Q: The target is a LytTr DNA-binding domain-containing protein from Dyadobacter: MTTTINHTFPSAVRRTRKKRRNVITVHMATRVFYLEAHEITHMRGEGNYTYVHTTLGKKYLISKTMKTLQKILDAGYLRIHKSFMINPDHVVSRLACGKVLMSCGAQILIARRRIRETDQNLTTEYLGAG

The starting design is an 86-residue minibinder: MMSREEAREFMRRVAGMSVREAHRATRREAEKVAGRRLGPMEPLIPNSARLARYLRRQARRNPEEAVEVLLKMLEAFEEAVEELEQ

Predicted starting complex, target first:
């Protein structure tokens, strides 16, 4: 696996800031790293696990449910399907066929029962008053 | 579509832009990919301002990753526009 610069930033002498991080821990075979909420485009639930997808097209399997990850990330993700949550900041377009186009290229179907709620949430975020 | 070298030049410019400027610049590139101007009837392109903010941040912190995200987004957008228009 080729590791990008995600982990090579300067040492953080300010880790005592007590700031809310909105990050999750990714455990891989021999290493651990963090993903920030804004780096995640969408998540797919599978049993007790979640595949977390990033803006760079990488996918990570995490042993937590989507609901648990949503609480940790606290980034306004929307559940648009039984098995999918999306980051609305990475929605490029809502397509006429009932899918959302994500910045990573994924097209995710909105479940029929969630179409009205999903459209409302996407529209409300762009009304400028909310 | 934008070459990788053009994307690097674009992201260098974006690093110095305001979010509003980056949003307009990103939209302009999407119009080039679509081969036409994008009308006001385009469905739900409201998230491009937030995505432009992400790209601007990454252009300063990790420009090669910013280039990858931009190119993926433009490819995705081109494909979606073609599906909507035949």
């Amino acid at each position: 696996m080729t590791t990008t610069i995600n982990h090579t930033f300067p040492s953080a002498v300010r880790r005592t800031r007590k700031k809310r991080r909105n990050v999750i821990t990714v455990h891989m075979a021999t290493r651990v790293f963090y993903l920030e909420a804004h780096e995640i485009t969408h998540m797919r639930g599978e049993g007790n696990y979640t595949y977390v997808h990033t803006t760079l097209g990488k996918k990570y399997l995490i042993s937590k449910t989507m609901k648990t990850l949503q609480k940790i990330l606290d980034a306004g993700y929307l559940r648009i399907h039984k098995s999918f949550m999306i980051n609305p900041d990475h929605v490029v377009s809502r397509l006429a066929c009932g899918k959302v186009l994500m910045s990573c290229g994924a097209q995710i179907l909105i479940a029929r029962r969630r179409i009205r709620e999903t459209d409302q949430n996407l529209t409300t975020e762009y009304l400028g008053a909310g | 579509m934008m070459s990788r070298e053009e994307a690097r030049e674009f992201m260098r410019r974006v690093a110095g832009m305001s979010v509003r400027e980056a949003h307009r610049a990103t939209r302009r590139e999407a119009e080039k990919v679509a081969g036409r101007r994008l009308g006001p009837m385009e469905p739900l392109i409201p998230n491009s301002a937030r995505l432009a903010r992400y790209l601007r941040r990454q252009a300063r912190r990790n420009p090669e990753e910013a280039v990858e995200v931009l190119l993926k987004m433009l490819e995705a957008f081109e494909e979606a526009v073609e599906e909507l228009e035949q």

Where do they meet?

A: Every structure and effect described here comes from a computer prediction, not a measurement. On binder helix 3, R50 forms salt bridges with target D89 and E125, L51 rests on target S103, and Y54 lies against target H38 and H90. On helix 4, E65, E68, V69 and K72 cover target T55 and L56, while M73, A76 and A80 meet target V92, L101 and L95, respectively. Binder L44, in a loop, leans on target R94.

Q: The start is our incumbent, the design to beat. What does the binder swap N47L do in round 1?

A: Computed binding goes down sharply. N47, in the binder's loop, only grazes target V91 and Y126, yet with leucine the model cannot place the binder reliably. Leucine is similar in size but lacks the amide, so polarity may matter here.

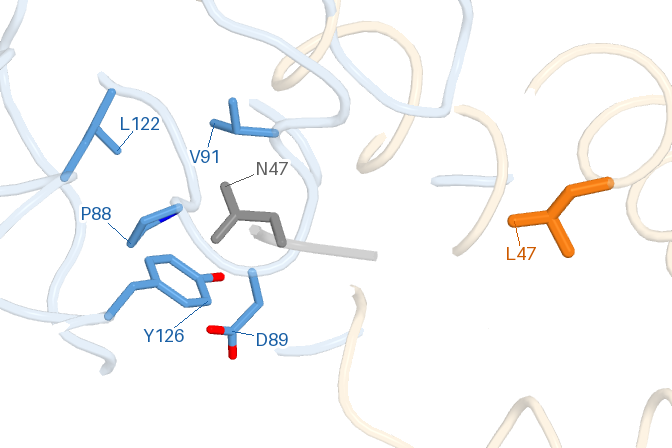
N47L overlaid on the incumbent's pose, with the old side chain gray, the new one orange, and target residues including V91 and Y126 blue. These views use one predicted model apiece and draw its polar contacts as dashes; the description keeps to bonds found in a majority of the models.

Q: What about M73Y in round 2?

A: Predicted binding is weaker. M73 rests on target V92, and the tyrosine variant has no dependable pose. A rigid ring may fit poorly where flexible methionine can adapt.

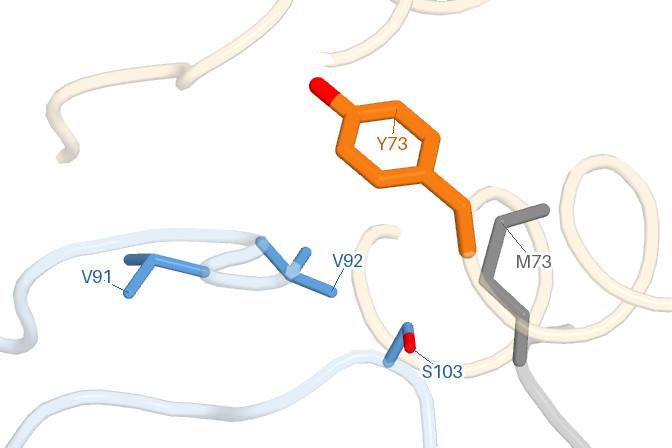
M73Y beside target V91, V92 and S103.

Q: How does R50N+E68M fare in round 3?

A: It is expected to be a much weaker binder. In the incumbent, R50 pairs with target D89 and E125, and E68 touches target L56. The variant's placement is uncertain, and this round cannot divide the blame between the swaps.

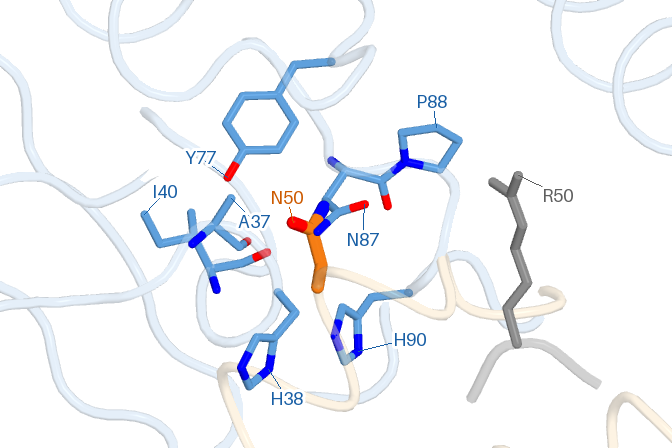
R50N overlaid on the incumbent's pose, with target H38, N87, P88 and H90.

Q: And R50V in round 4?

A: Predicted binding is far weaker, and no convincing complex emerges. Short, uncharged valine cannot reproduce arginine's salt bridges to target D89 and E125, which plausibly contributes.

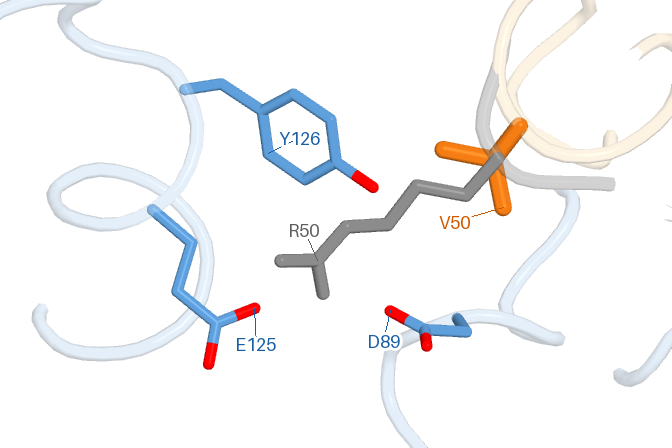
R50V superimposed on the incumbent's pose near target D89, E125 and Y126.

Q: Round 5 is N47F. What happens?

A: The design is much less likely to bind, by the model. Asparagine's light touch on target V91 and Y126 gives way to an unsettled pose. Both leucine and phenylalanine do badly, suggesting that this loop position is unsuited to hydrophobic groups.

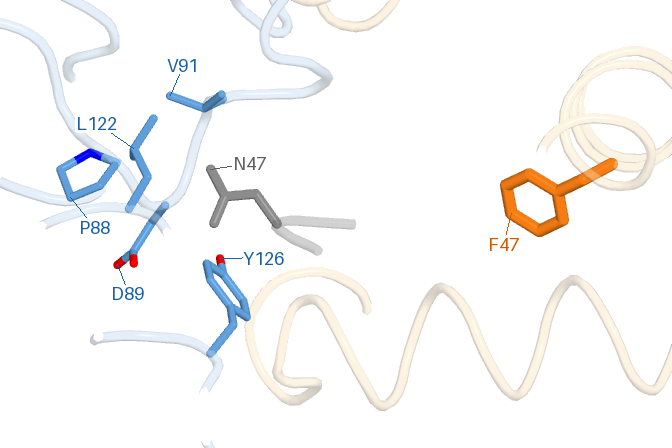
N47F overlaid on the incumbent's pose near target P88, V91 and Y126.

Q: What does R57L do in round 6?

A: It is expected to reduce affinity. R57, on binder helix 3, only brushes target H38, and the variant cannot be placed with confidence, so the contacts explain little. Losing a positive charge near an acidic surface is one possibility.

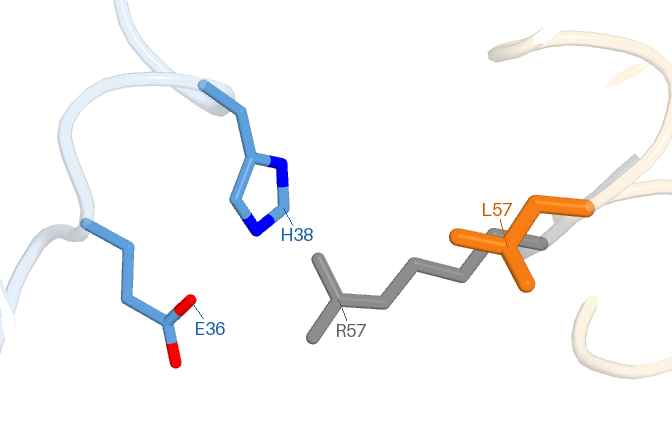
R57L with target E36 and H38.

Q: How about M73H in round 7?

A: Computed binding goes down steeply. Methionine's contact with target V92 has no reliable replacement. Histidine is smaller than tyrosine yet does worse, so bulk alone is not the explanation; a polar ring may be especially awkward here.

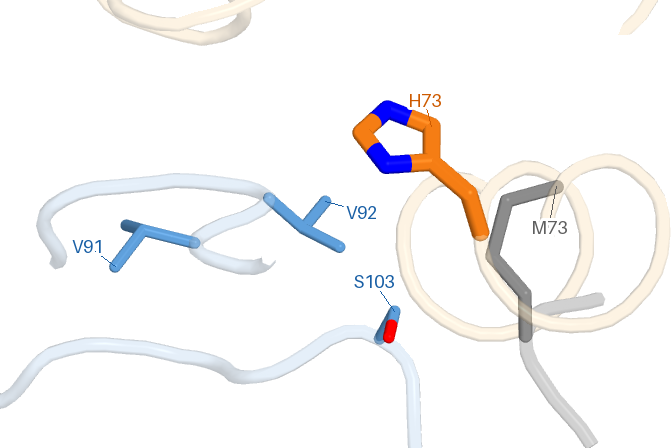
M73H next to target V91, V92 and S103.

Q: Round 8 takes R50N alone. What is the result?

A: Predicted binding is much weaker, with no trustworthy pose. Asparagine lacks the reach and charge that arginine offers target D89 and E125. This swap is enough to produce a loss like round 3's, leaving the effect of E68M unknown.

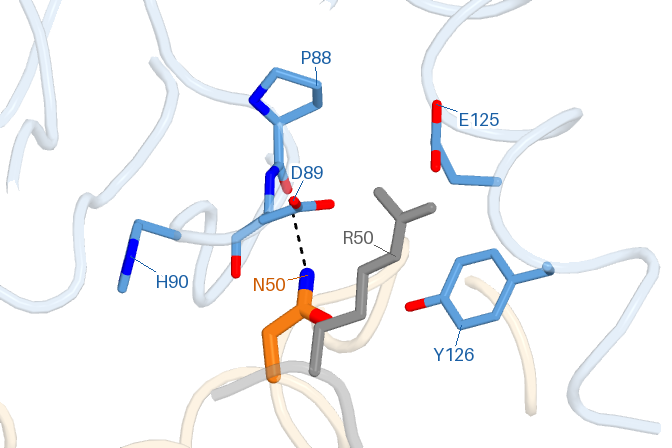
R50N with target P88, D89 and E125.

Q: What comes of K72R+M73S in round 9?

A: Computed binding goes up, and this becomes the incumbent. Binder R72 keeps lysine's packing on target L56 and adds a hydrogen bond to its backbone, a role that suits arginine's guanidinium group. Binder S73 sits against target S103, whereas methionine lay on V92. Elsewhere, binder R53 gains a salt bridge to target E125, while R50 loses its bridge to target D89. Neither swap can be credited alone.

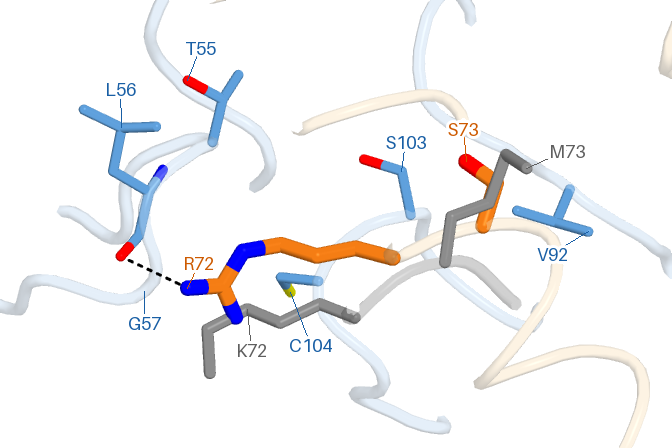
K72R+M73S with target T55, L56, V92 and S103.

Q: On that background, what does N47D+L51M do in round 10?

A: Predicted binding is about the same, so the incumbent stays. N47 lies against target V91, while D47 only skims target Y126. M51 settles on target H90 and V92, which leucine hardly reaches. Binder Y54 gains contact with target D89, but I45 loses its backbone hydrogen bond to target S93, and R72 its packing on target L56. Gains and losses may cancel.

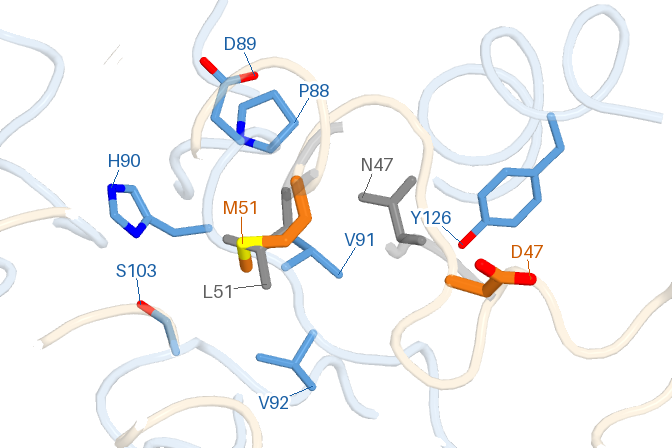
N47D+L51M with target H90, V91, V92 and Y126.

Q: And R50P in round 11?

A: This is expected to reduce affinity greatly. R50 lies against target P88 and E125; proline keeps P88 but touches D89 instead of E125. It lacks arginine's length and charge, and may also strain helix 3.

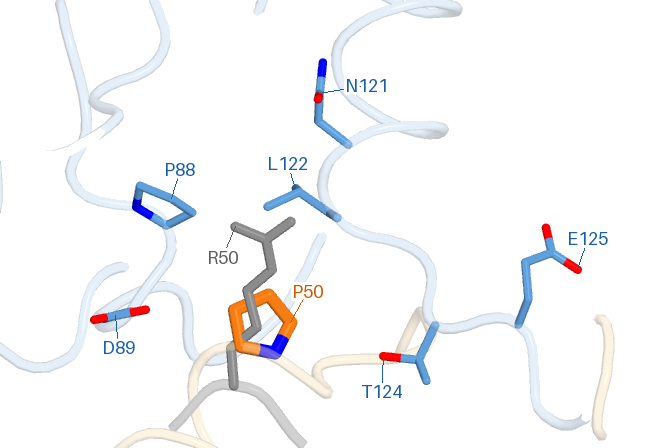
R50P among target P88, D89, N121 and E125.

Q: Round 12 brings E65L+E68W. How does it do?

A: By the model, the variant is far less likely to bind. Binder E65 hydrogen-bonds to target H38, despite the like charge of target E39 nearby, and binder E68 rests on target L56. The new pose is unresolved. Losing that bond or adding tryptophan's bulk could be responsible.

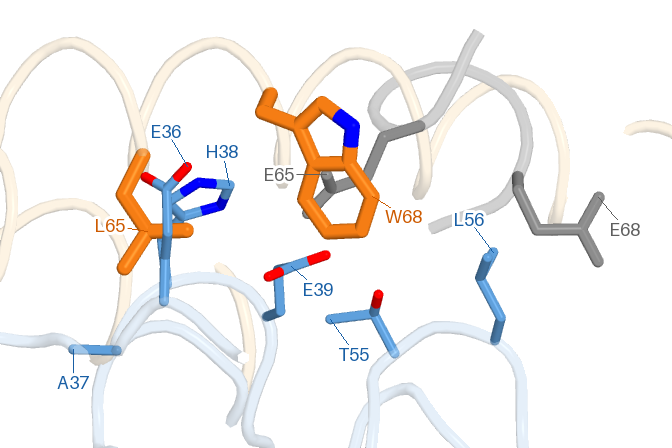
E65L+E68W overlaid on the incumbent's pose near target H38, E39 and L56.

Q: What about A30L in round 13?

A: Predicted binding is stronger, and the swap is carried forward. A30, on binder helix 2, has no consistent target contact, and leucine only just reaches target V92. The binder's loop, however, gains hydrogen bonds: P43 and I45 pair backbone to backbone with target A96 and R94, and N47 bonds to the backbone of target V91. The larger side chain may help seat that loop.

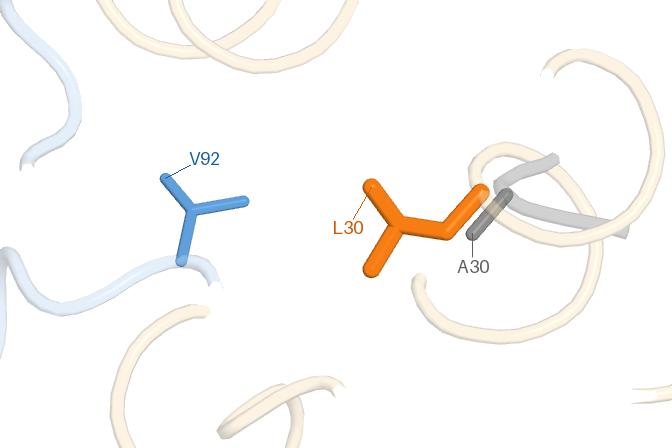
A30L beside target V92.

Q: What does R50Q do in round 14?

A: Computed binding goes down a long way. R50 now hydrogen-bonds to target N121 as well as touching P88 and E125, while the glutamine variant finds no secure placement. Even a fairly long polar side chain apparently cannot stand in for arginine.

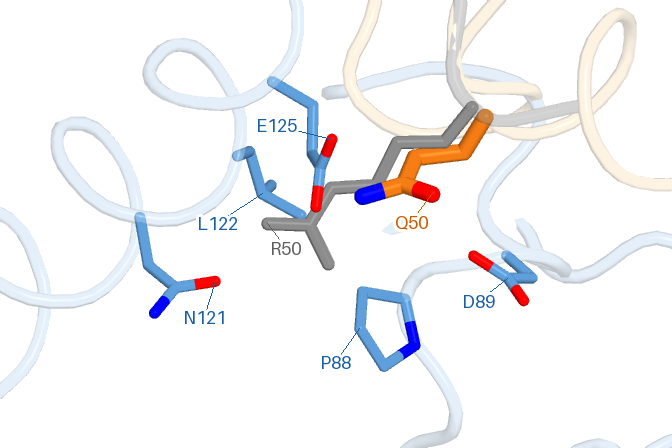
R50Q superimposed on the incumbent's pose near target P88, N121 and E125.

Q: How does L30V+Q58T fare in round 15?

A: It is expected to be a weaker binder. L30 grazes target V92 and Q58 rests on target H38, but neither shorter replacement holds a target contact. Binder L51 and A80 gain packing on target V92 and L101, while the polar links from binder P43, R57 and E65 to target A96, D89 and H38, respectively, disappear. Either swap could be at fault, as both put a beta-branched residue in a helix.

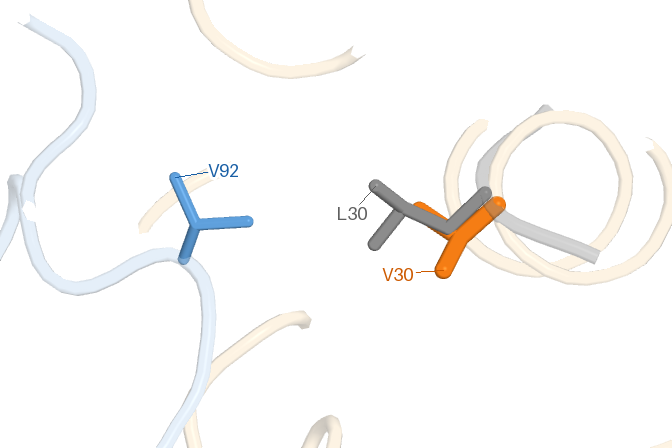
L30V with target V92.

Q: And I45N in round 16?

A: The swap is expected to enhance affinity, and it joins the incumbent. N45 keeps isoleucine's backbone hydrogen bonds to target S93 and R94 and also packs against R94. The backbone of binder L44 gains a bond to target S93. Asparagine tolerates a wider range of backbone shapes, which may let the loop follow the target's strand more closely.

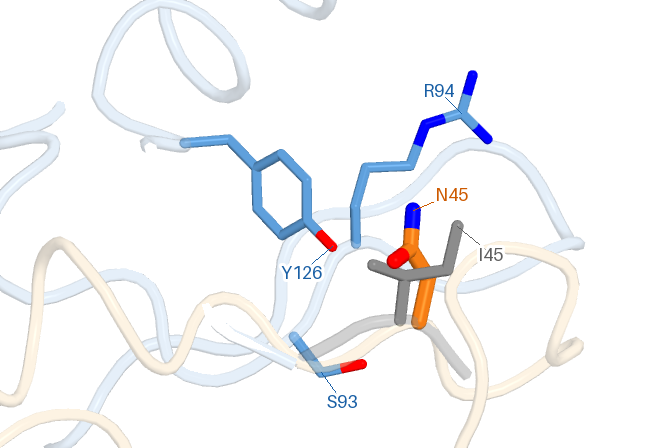
I45N with target S93, R94 and Y126.

Q: What happens with S73A in round 17?

A: Computed binding is essentially unchanged, so serine stays. Both residues nestle against target S103 and make the same backbone hydrogen bond to it, suggesting that the hydroxyl is dispensable. Binder E83 loses its hydrogen bond to target Q107 at no evident cost.

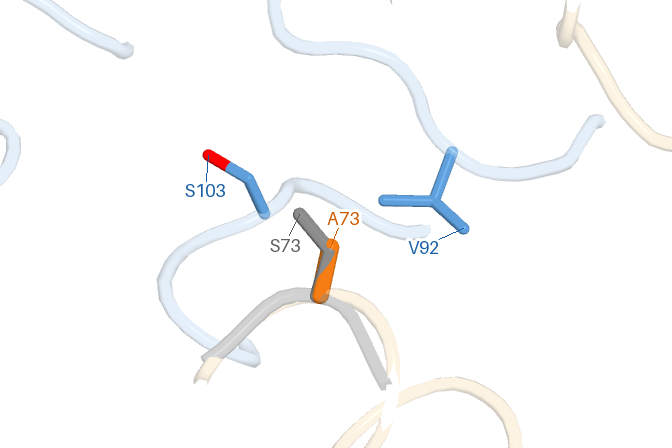
S73A beside target V92 and S103.

Q: Which design ranks highest overall?

A: The incumbent from round 16, carrying A30L+I45N+K72R+M73S, whose predicted binding is far stronger than the start's. Its sequence is: MMSREEAREFMRRVAGMSVREAHRATRRELEKVAGRRLGPMEPLNPNSARLARYLRRQARRNPEEAVEVLLRSLEAFEEAVEELEQ

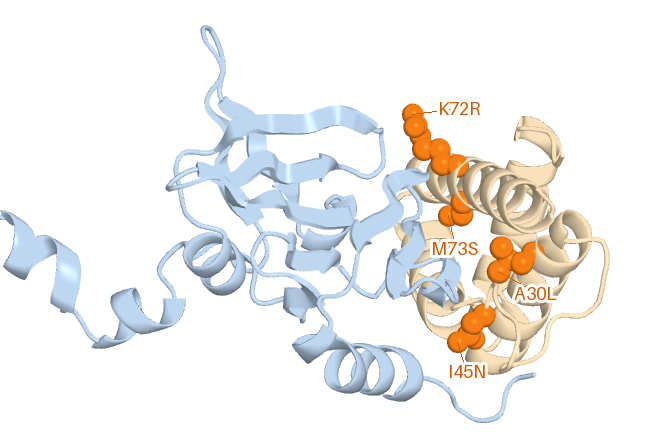
The whole final complex, with the target pale blue, the binder pale orange, and side chains that differ from the start as orange spheres.

Q: What does this target want from a binder?

A: The predictions favor a loop that hydrogen-bonds along the target from V91 to A96. In the confidently modelled final complex, binder P43, L44 and N45 do this through their backbones, while N47 bonds to the backbone of target P88, V91 and V92. Asparagine is favored at binder positions 45 and 47, and leucine at 30, perhaps as a support.

On binder helix 3, they favor arginines facing the target's acidic patch. R50 meets target P88 and N121, R53 pairs with target E125, and R57 with target D89. Binder Y54 and Q58 cover target H90 and H38.

On binder helix 4, they favor R72 against target L56 together with a small residue, serine or alanine, at 73 against target S103. Binder E65 and E68 meet target H38 and L56, while V69, A76 and F77 supply nonpolar packing around target T55, L101 and V92.

They disfavor replacing binder R50, putting leucine or phenylalanine at 47, leucine at 57, or tyrosine or histidine at 73, and the pairs E65L+E68W and L30V+Q58T. A faint contact is no sign that a position is free to change: binder positions 30, 47 and 57 all look marginal at the start, and each shifts predicted binding.